Engineer: The target is a CoA pyrophosphatase from Spirochaetales: MLILLYPEAGELRFPLIQRSSGLNHHANQIGLPGGALEAGERAIEAALRESREELGIDTETVEILRELSPLGLSVSAYTVYPVVGYTGKVPVFCPNTAEVARCFTVPLAELLRPEAIINLTIEDGRQVPAYRLAGEAVWGATAMILSELADLLT

The starting design is a 93-residue minibinder: MEYDIREIMEFFGIEPTVSNERKFMRFFRKYAREMAKSKEELLEYAADFLIAYLKLMAENKDNPEEVEEIKKDIREMLKEFLEDLEELEKKER

Folding the sequences together gives this model.
Amino acid sequence: MLILLYPEAGELRFPLIQRSSGLNHHANQIGLPGGALEAGERAIEAALRESREELGIDTETVEILRELSPLGLSVSAYTVYPVVGYTGKVPVFCPNTAEVARCFTVPLAELLRPEAIINLTIEDGRQVPAYRLAGEAVWGATAMILSELADLLT
Amino acid sequence: MEYDIREIMEFFGIEPTVSNERKFMRFFRKYAREMAKSKEELLEYAADFLIAYLKLMAENKDNPEEVEEIKKDIREMLKEFLEDLEELEKKER
Repeated sequence: MLILLYPEAGELRFPLIQRSSGLNHHANQIGLPGGALEAGERAIEAALRESREELGIDTETVEILRELSPLGLSVSAYTVYPVVGYTGKVPVFCPNTAEVARCFTVPLAELLRPEAIINLTIEDGRQVPAYRLAGEAVWGATAMILSELADLLT
Repeated sequence: MEYDIREIMEFFGIEPTVSNERKFMRFFRKYAREMAKSKEELLEYAADFLIAYLKLMAENKDNPEEVEEIKKDIREMLKEFLEDLEELEKKER
């Protein structure tokens, strides 16, 4: 998975996606670009490949800043390897509509504000922690990954 | 507020490893600090986190490195909550 930081209009931003998958009833879940490693693939290679495949990002200009902590998922039985990258130019996003329903961008400063953390009421009435970023609720593995990034920057 | 931290981890689809639980607890501490509106709520959250950390430590008692990391998390949490308690005291005067 890639968190791609880029400068635009005097601030850093990063893209998030809504996946097209109808798998489970959480098809509206907001996530980072990326997926499972291919055979023999390293985390950085997977992050760049998936970003090209899902969003059409020109990864030749991407500088890798660091890898974040791996996160094991119980449902899919695989581990996510988050990667933070930087590019000095505004990317042109071309979402692959077979995989990505839509793409939107978030100011990094919005993630870093305490007010970004919200109480989300889910369908069964339970309340769970989440982020609200660009008007979207972000929870699950993506929220934990973004929370780790926020901890590093504050 | 009533919640079970591990039930929320299960909803998140996060594997219940000690490493993942520590990461989840750090995220959930930020949530609790933002949601607490009174000293009573803050103390309730702090007590809940302490119990959760002690249970995690007991489950991993045979791994001294993990126990030490969990102790560091407890110290960090207590510092955060003491700071927030002092801030609430200033506002509630």

How does it sit?

Analyst: The structures are computer models and the binding effects are predicted from them, so nothing here is measured. The binder uses its first two helices and the loop between them. Its Ile8, Phe11 and Phe12, on the first helix, cover a hydrophobic patch around target Val128, Pro129 and Trp139. The loop makes backbone hydrogen bonds with target Gly72 and Ser74. On the second helix, Phe27 and Tyr31 lie against target Pro129 and its surroundings, while binder Lys30 forms a salt bridge with target Asp151.

Engineer: Estimate whether I14W with F27I improves, impairs or maintains binding.

Analyst: Likely impairs it, severely. Binder Ile14 in the loop originally rests on target Leu71, Ala141 and Met144, and binder Phe27 spans target Pro129, Tyr131 and Ala143. The candidate has no reliable placement. Tryptophan may crowd one site or isoleucine underfill the other.

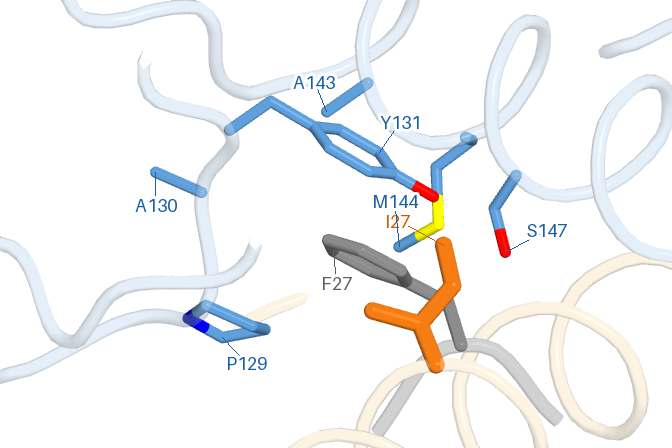
F27I beside target Pro129, Tyr131 and Ala143, with the old side chain gray, the new one orange and target residues blue. In every panel, a dashed line is a polar contact in that particular model; a bond that most other predictions lack is treated as absent in the text.

Engineer: What are F11M and G13F likely to do to binding?

Analyst: Likely little, so the start remains the running best. Binder Met11 keeps target Ile122 and Val128 but trades Trp139 for Arg126, which also gains a salt bridge from binder Glu7. Binder Phe13 preserves the hydrogen bonds to target Ser74 and adds packing on His26 and Val75. Extra contacts need not mean a better design.

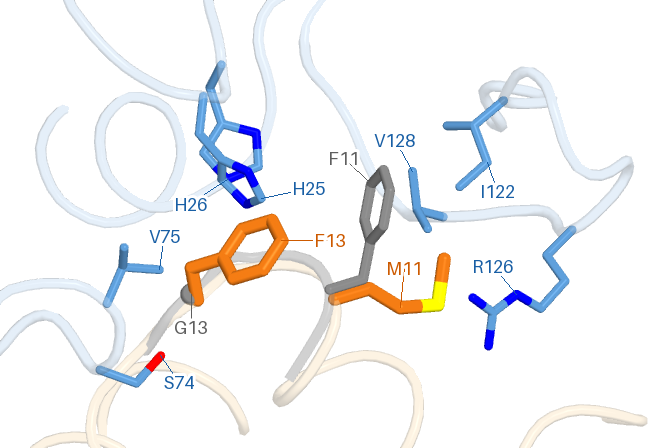
G13F and F11M near target His26, Ser74, Val75, Ile122 and Val128.

Engineer: Describe the binding consequence of N20E with F28H.

Analyst: A steep predicted decline. On the second helix, Glu20 still hydrogen-bonds to the backbone of target Gly72, and binder His28 still meets target Pro129. Binder Lys23 loses target Ser69, but the contacts hardly explain the drop. Burying more polar groups may be costly.

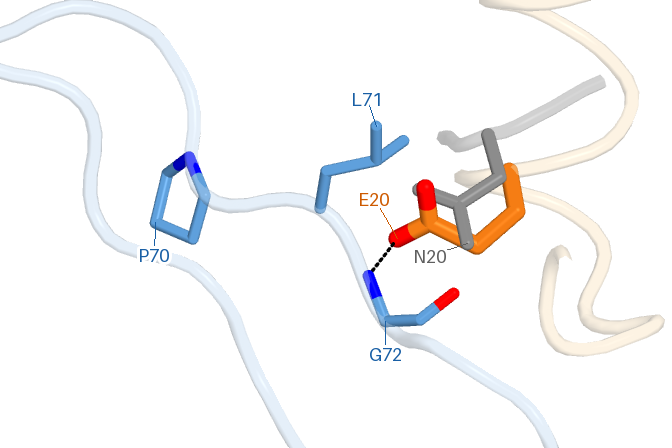
N20E beside target Pro70, Leu71 and Gly72.

Engineer: Say what F12Y with R26Q does to the interaction.

Analyst: Nothing notable is predicted, and neither mutation is kept. Binder Tyr12 gives up packing on target Val128 and Pro129 for a hydrogen bond to the Pro129 backbone, perhaps an even trade. Binder Arg26 only grazes target Asp151, and glutamine there makes no lasting contact.

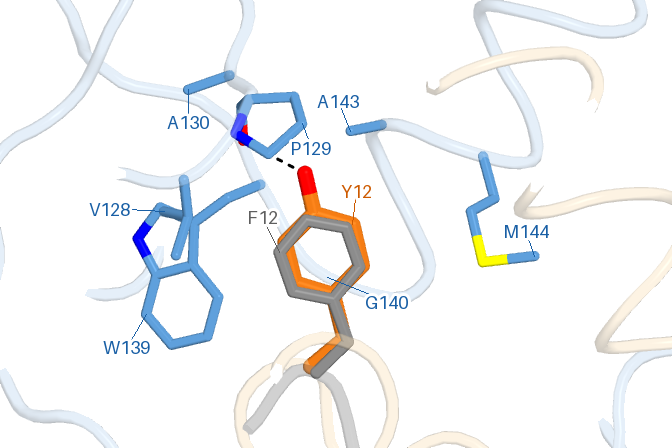
F12Y among target Pro129, Trp139, Gly140 and Met144.

Engineer: Does I14V with F27L weaken binding?

Analyst: Yes, it is predicted to. Binder Val14 keeps isoleucine's partners, while binder Leu27 loses target Ala130. Leucine may fill this site less well than a flat ring, though the pair cannot be separated here.

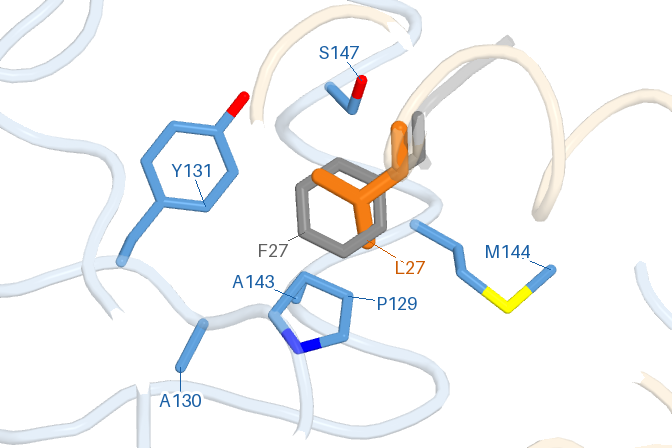
F27L against target Pro129, Ala130, Tyr131 and Ala143.

Engineer: Would Y3E with F27L improve, impair or maintain binding?

Analyst: Likely impair it badly. Binder Tyr3, on the first helix, has no stable target contact to lose, which casts suspicion on removing the Phe27 ring. The new complex is too uncertain to confirm that.

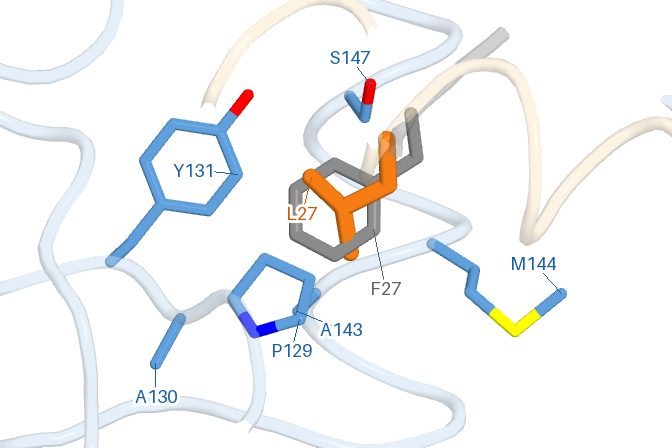
F27L near target Tyr131, Ala143 and Ser147.

Engineer: What are F24W and F28V likely to do?

Analyst: Likely diminish binding sharply. Phe24 and Phe28, a turn apart on the binder's second helix, touch target Met144 and Pro129 respectively. No dependable arrangement emerges afterwards. Enlarging one and shrinking the other may upset how the helix sits.

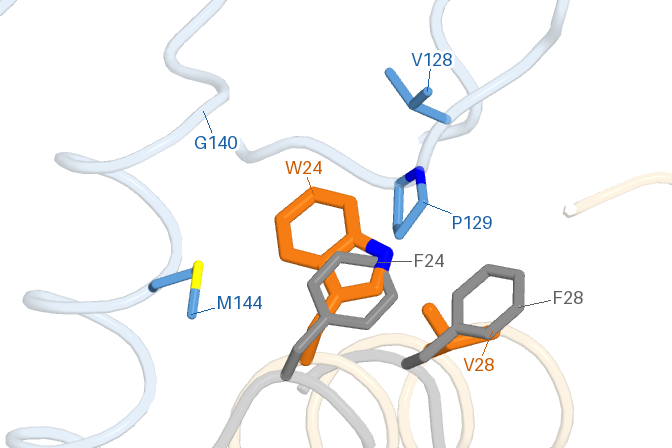
F24W and F28V facing target Pro129 and Met144.

Engineer: Sum up the binding consequence of F11S with R26Y.

Analyst: A large expected decline. Binder Ser11 hydrogen-bonds to target Arg126 but abandons Ile122, Val128 and Trp139. Binder Tyr26 gains a hydrogen bond to target Asp151, while its helix loses some packing elsewhere. The polar bonds apparently cannot repay the lost hydrophobic cover.

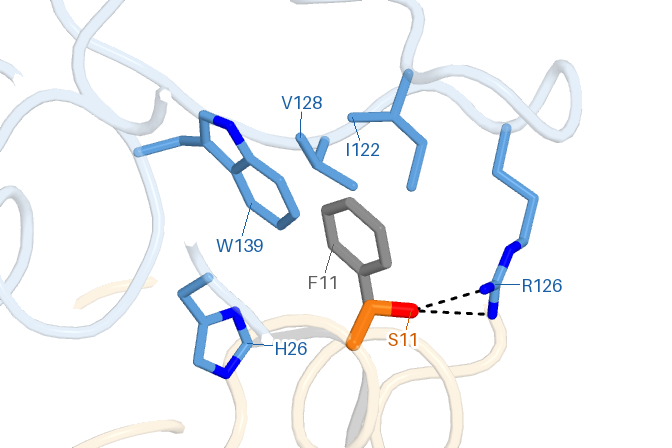
F11S near target Ile122, Arg126, Val128 and Trp139.

Engineer: Say what F11D with F24H does to the interaction.

Analyst: It is predicted to loosen it greatly. The model cannot settle on a bound position. Both mutations put polar groups where binder rings meet nonpolar target residues such as Val128 and Met144, and aspartate's charge is probably especially hard to bury.

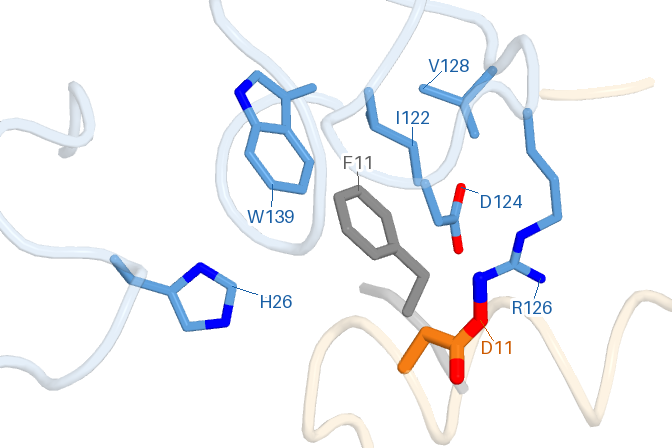
F11D near target Ile122, Asp124, Val128 and Trp139.

Engineer: Does Y3E with K23V weaken binding?

Analyst: No, it is predicted to strengthen it, and this candidate becomes the running best. Binder Lys23, on the second helix, touches target Ser69 and hydrogen-bonds to the Pro70 backbone. Valine instead nestles against target Leu71 and Met144, although binder Phe12 and Ile14 each shed some packing. Binder Glu3 stays off the target, so valine's hydrophobic fit is a plausible cause, but it is not isolated.

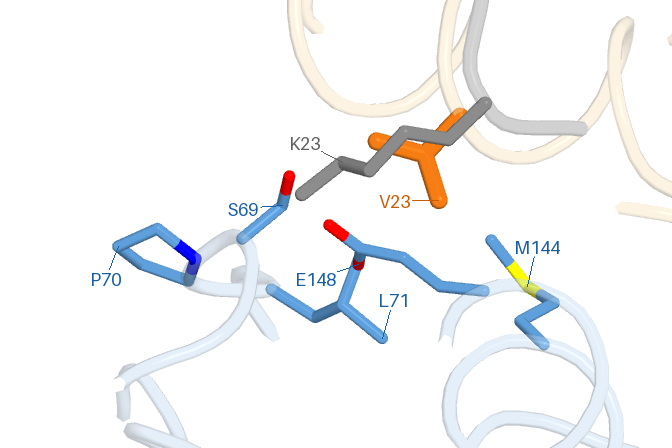
K23V beside target Ser69, Pro70, Leu71 and Met144.

Engineer: On that design, estimate whether I5P with F27L improves, impairs or maintains binding.

Analyst: Likely impairs it heavily. No trustworthy complex results. Binder Ile5 has no persistent target contact, but proline lacks a backbone amide hydrogen and could disrupt the first helix, adding to any cost of losing the Phe27 ring.

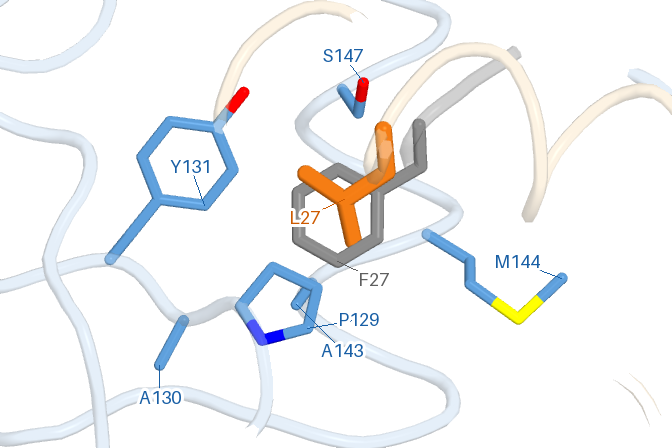
F27L beside target Pro129, Ala130 and Met144.

Engineer: What are I8T and F28A likely to do to binding?

Analyst: Likely diminish it greatly. Both binder positions lose target Pro129, with binder Thr8 retaining only target Val128. Binder Lys30 also loses its hydrogen bonds to target Ser147. Binder Phe12 regains target Pro129, but the smaller side chains seem to leave that patch underpacked.

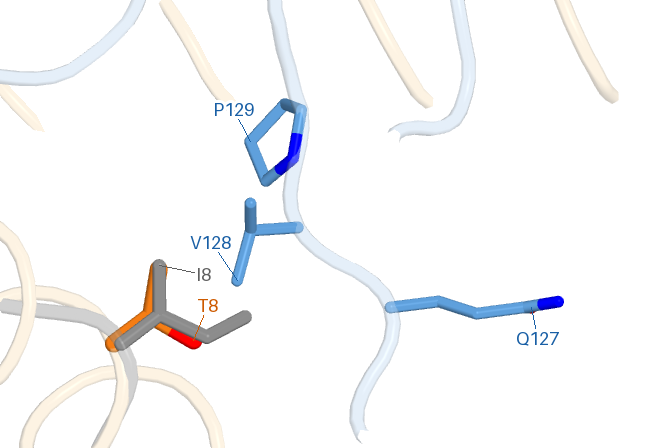
I8T beside target Gln127, Val128 and Pro129.

Engineer: Briefly describe the binding consequence of F11M with Y31E.

Analyst: A major predicted decline. Binder Tyr31 lies across target Ile117, Ile118 and Pro129 and hydrogen-bonds to Asn119, whereas the candidate cannot be placed with confidence. Since F11M is tolerated alongside G13F, swapping that ring for a charge is the likelier cause.

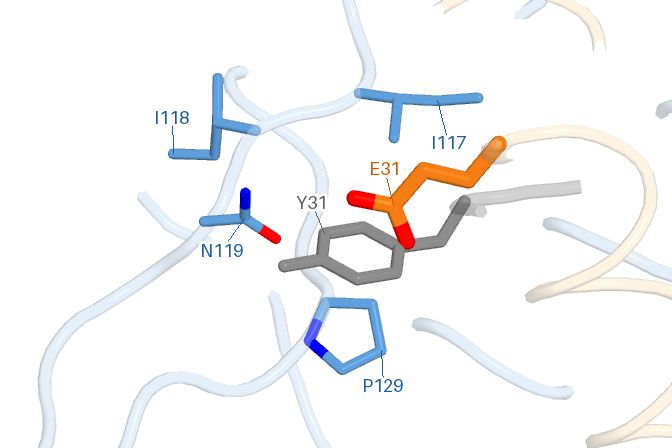
Y31E near target Ile117, Ile118, Asn119 and Pro129.

Engineer: Say what I14V with E66I does to the interaction.

Analyst: It is predicted to tighten it, and both mutations join the running best. Binder Val14 touches target Ala141 and Met144 just as isoleucine does. Binder position 66, on the fourth helix, makes no regular target contact either way. Binder Phe24 gains target Pro129, suggesting a subtle resettling, but the contacts do not reveal which mutation helps.

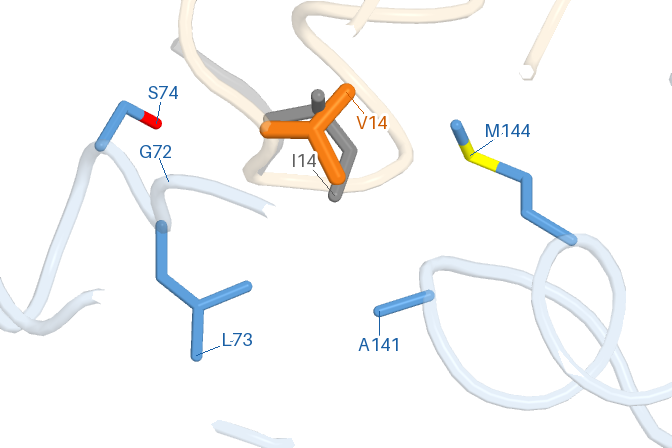
I14V beside target Gly72, Ala141 and Met144.

Engineer: Does F11A with F27L weaken binding?

Analyst: Yes, by a wide predicted margin. Binder Ala11 loses target Val128 and only brushes Ile122, Arg126 and Trp139. Binder Leu27 trades target Ala130 for Met144, and binder Ile8 and Phe24 both lose target Pro129. Being nonpolar seems insufficient without enough bulk.

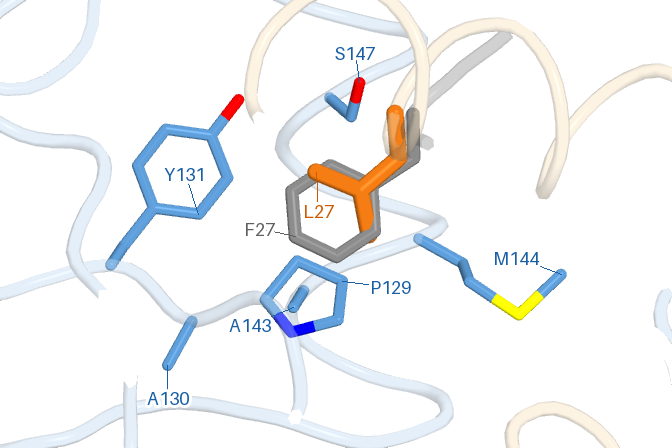
F27L among target Ala130, Tyr131, Met144 and Ser147.

Engineer: Estimate whether E34R with L82K improves, impairs or maintains binding.

Analyst: Likely impairs it. Arg34, on the binder's second helix, keeps target Pro114 and Ile117, adds hydrogen bonds to their backbones and reaches Glu115. However, binder Phe24 loses target Pro129. Binder position 82 stays off the interface, and lysine there might disturb the fourth helix's packing. The contacts alone leave the result unexplained.

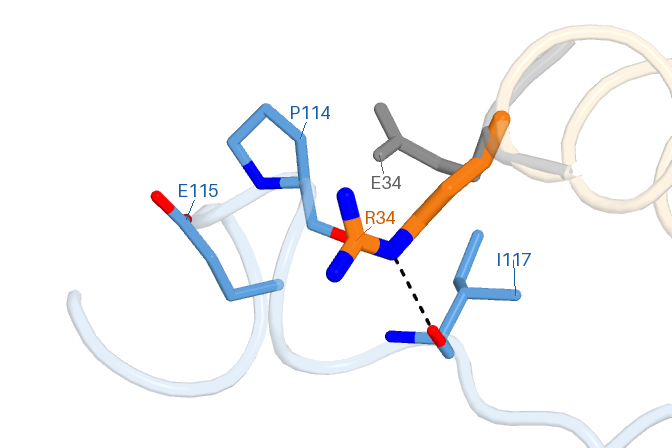
E34R beside target Pro114, Glu115 and Ile117.

Engineer: Which design is best overall?

Analyst: The one carrying Y3E, I14V, K23V and E66I. Its interface is confidently modelled, and its predicted binding is far better than the start's: MEEDIREIMEFFGVEPTVSNERVFMRFFRKYAREMAKSKEELLEYAADFLIAYLKLMAENKDNPEIVEEIKKDIREMLKEFLEDLEELEKKER

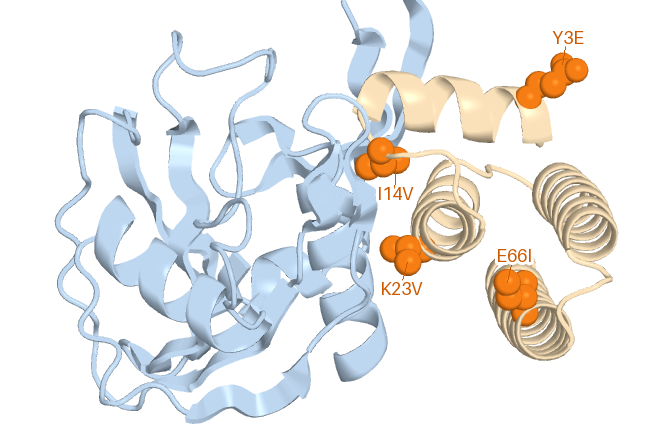
The final complex, with the target pale blue, the binder pale orange and the Y3E, I14V, K23V and E66I side chains as orange spheres.

Engineer: What does this target want from a binder?

Analyst: The predictions favor broad hydrophobic cover of target Val128, Pro129, Trp139 and Met144. On the binder, that means Ile8, aromatic rings at 12, 24, 27, 28 and 31, and a large nonpolar side chain at 11. Compact valines suit binder positions 14 and 23, beside target Met144. The favored design also keeps its loop's backbone bonds to target Gly72 and Ser74, and the salt bridge from binder Lys30 to target Asp151.

The predictions disfavor small or charged replacements for those rings, even when hydrogen bonds are gained, and probably proline in the first helix. Every candidate lacking binder Phe27 fares worse. Because the mutations come in pairs, each single-position preference remains an inference.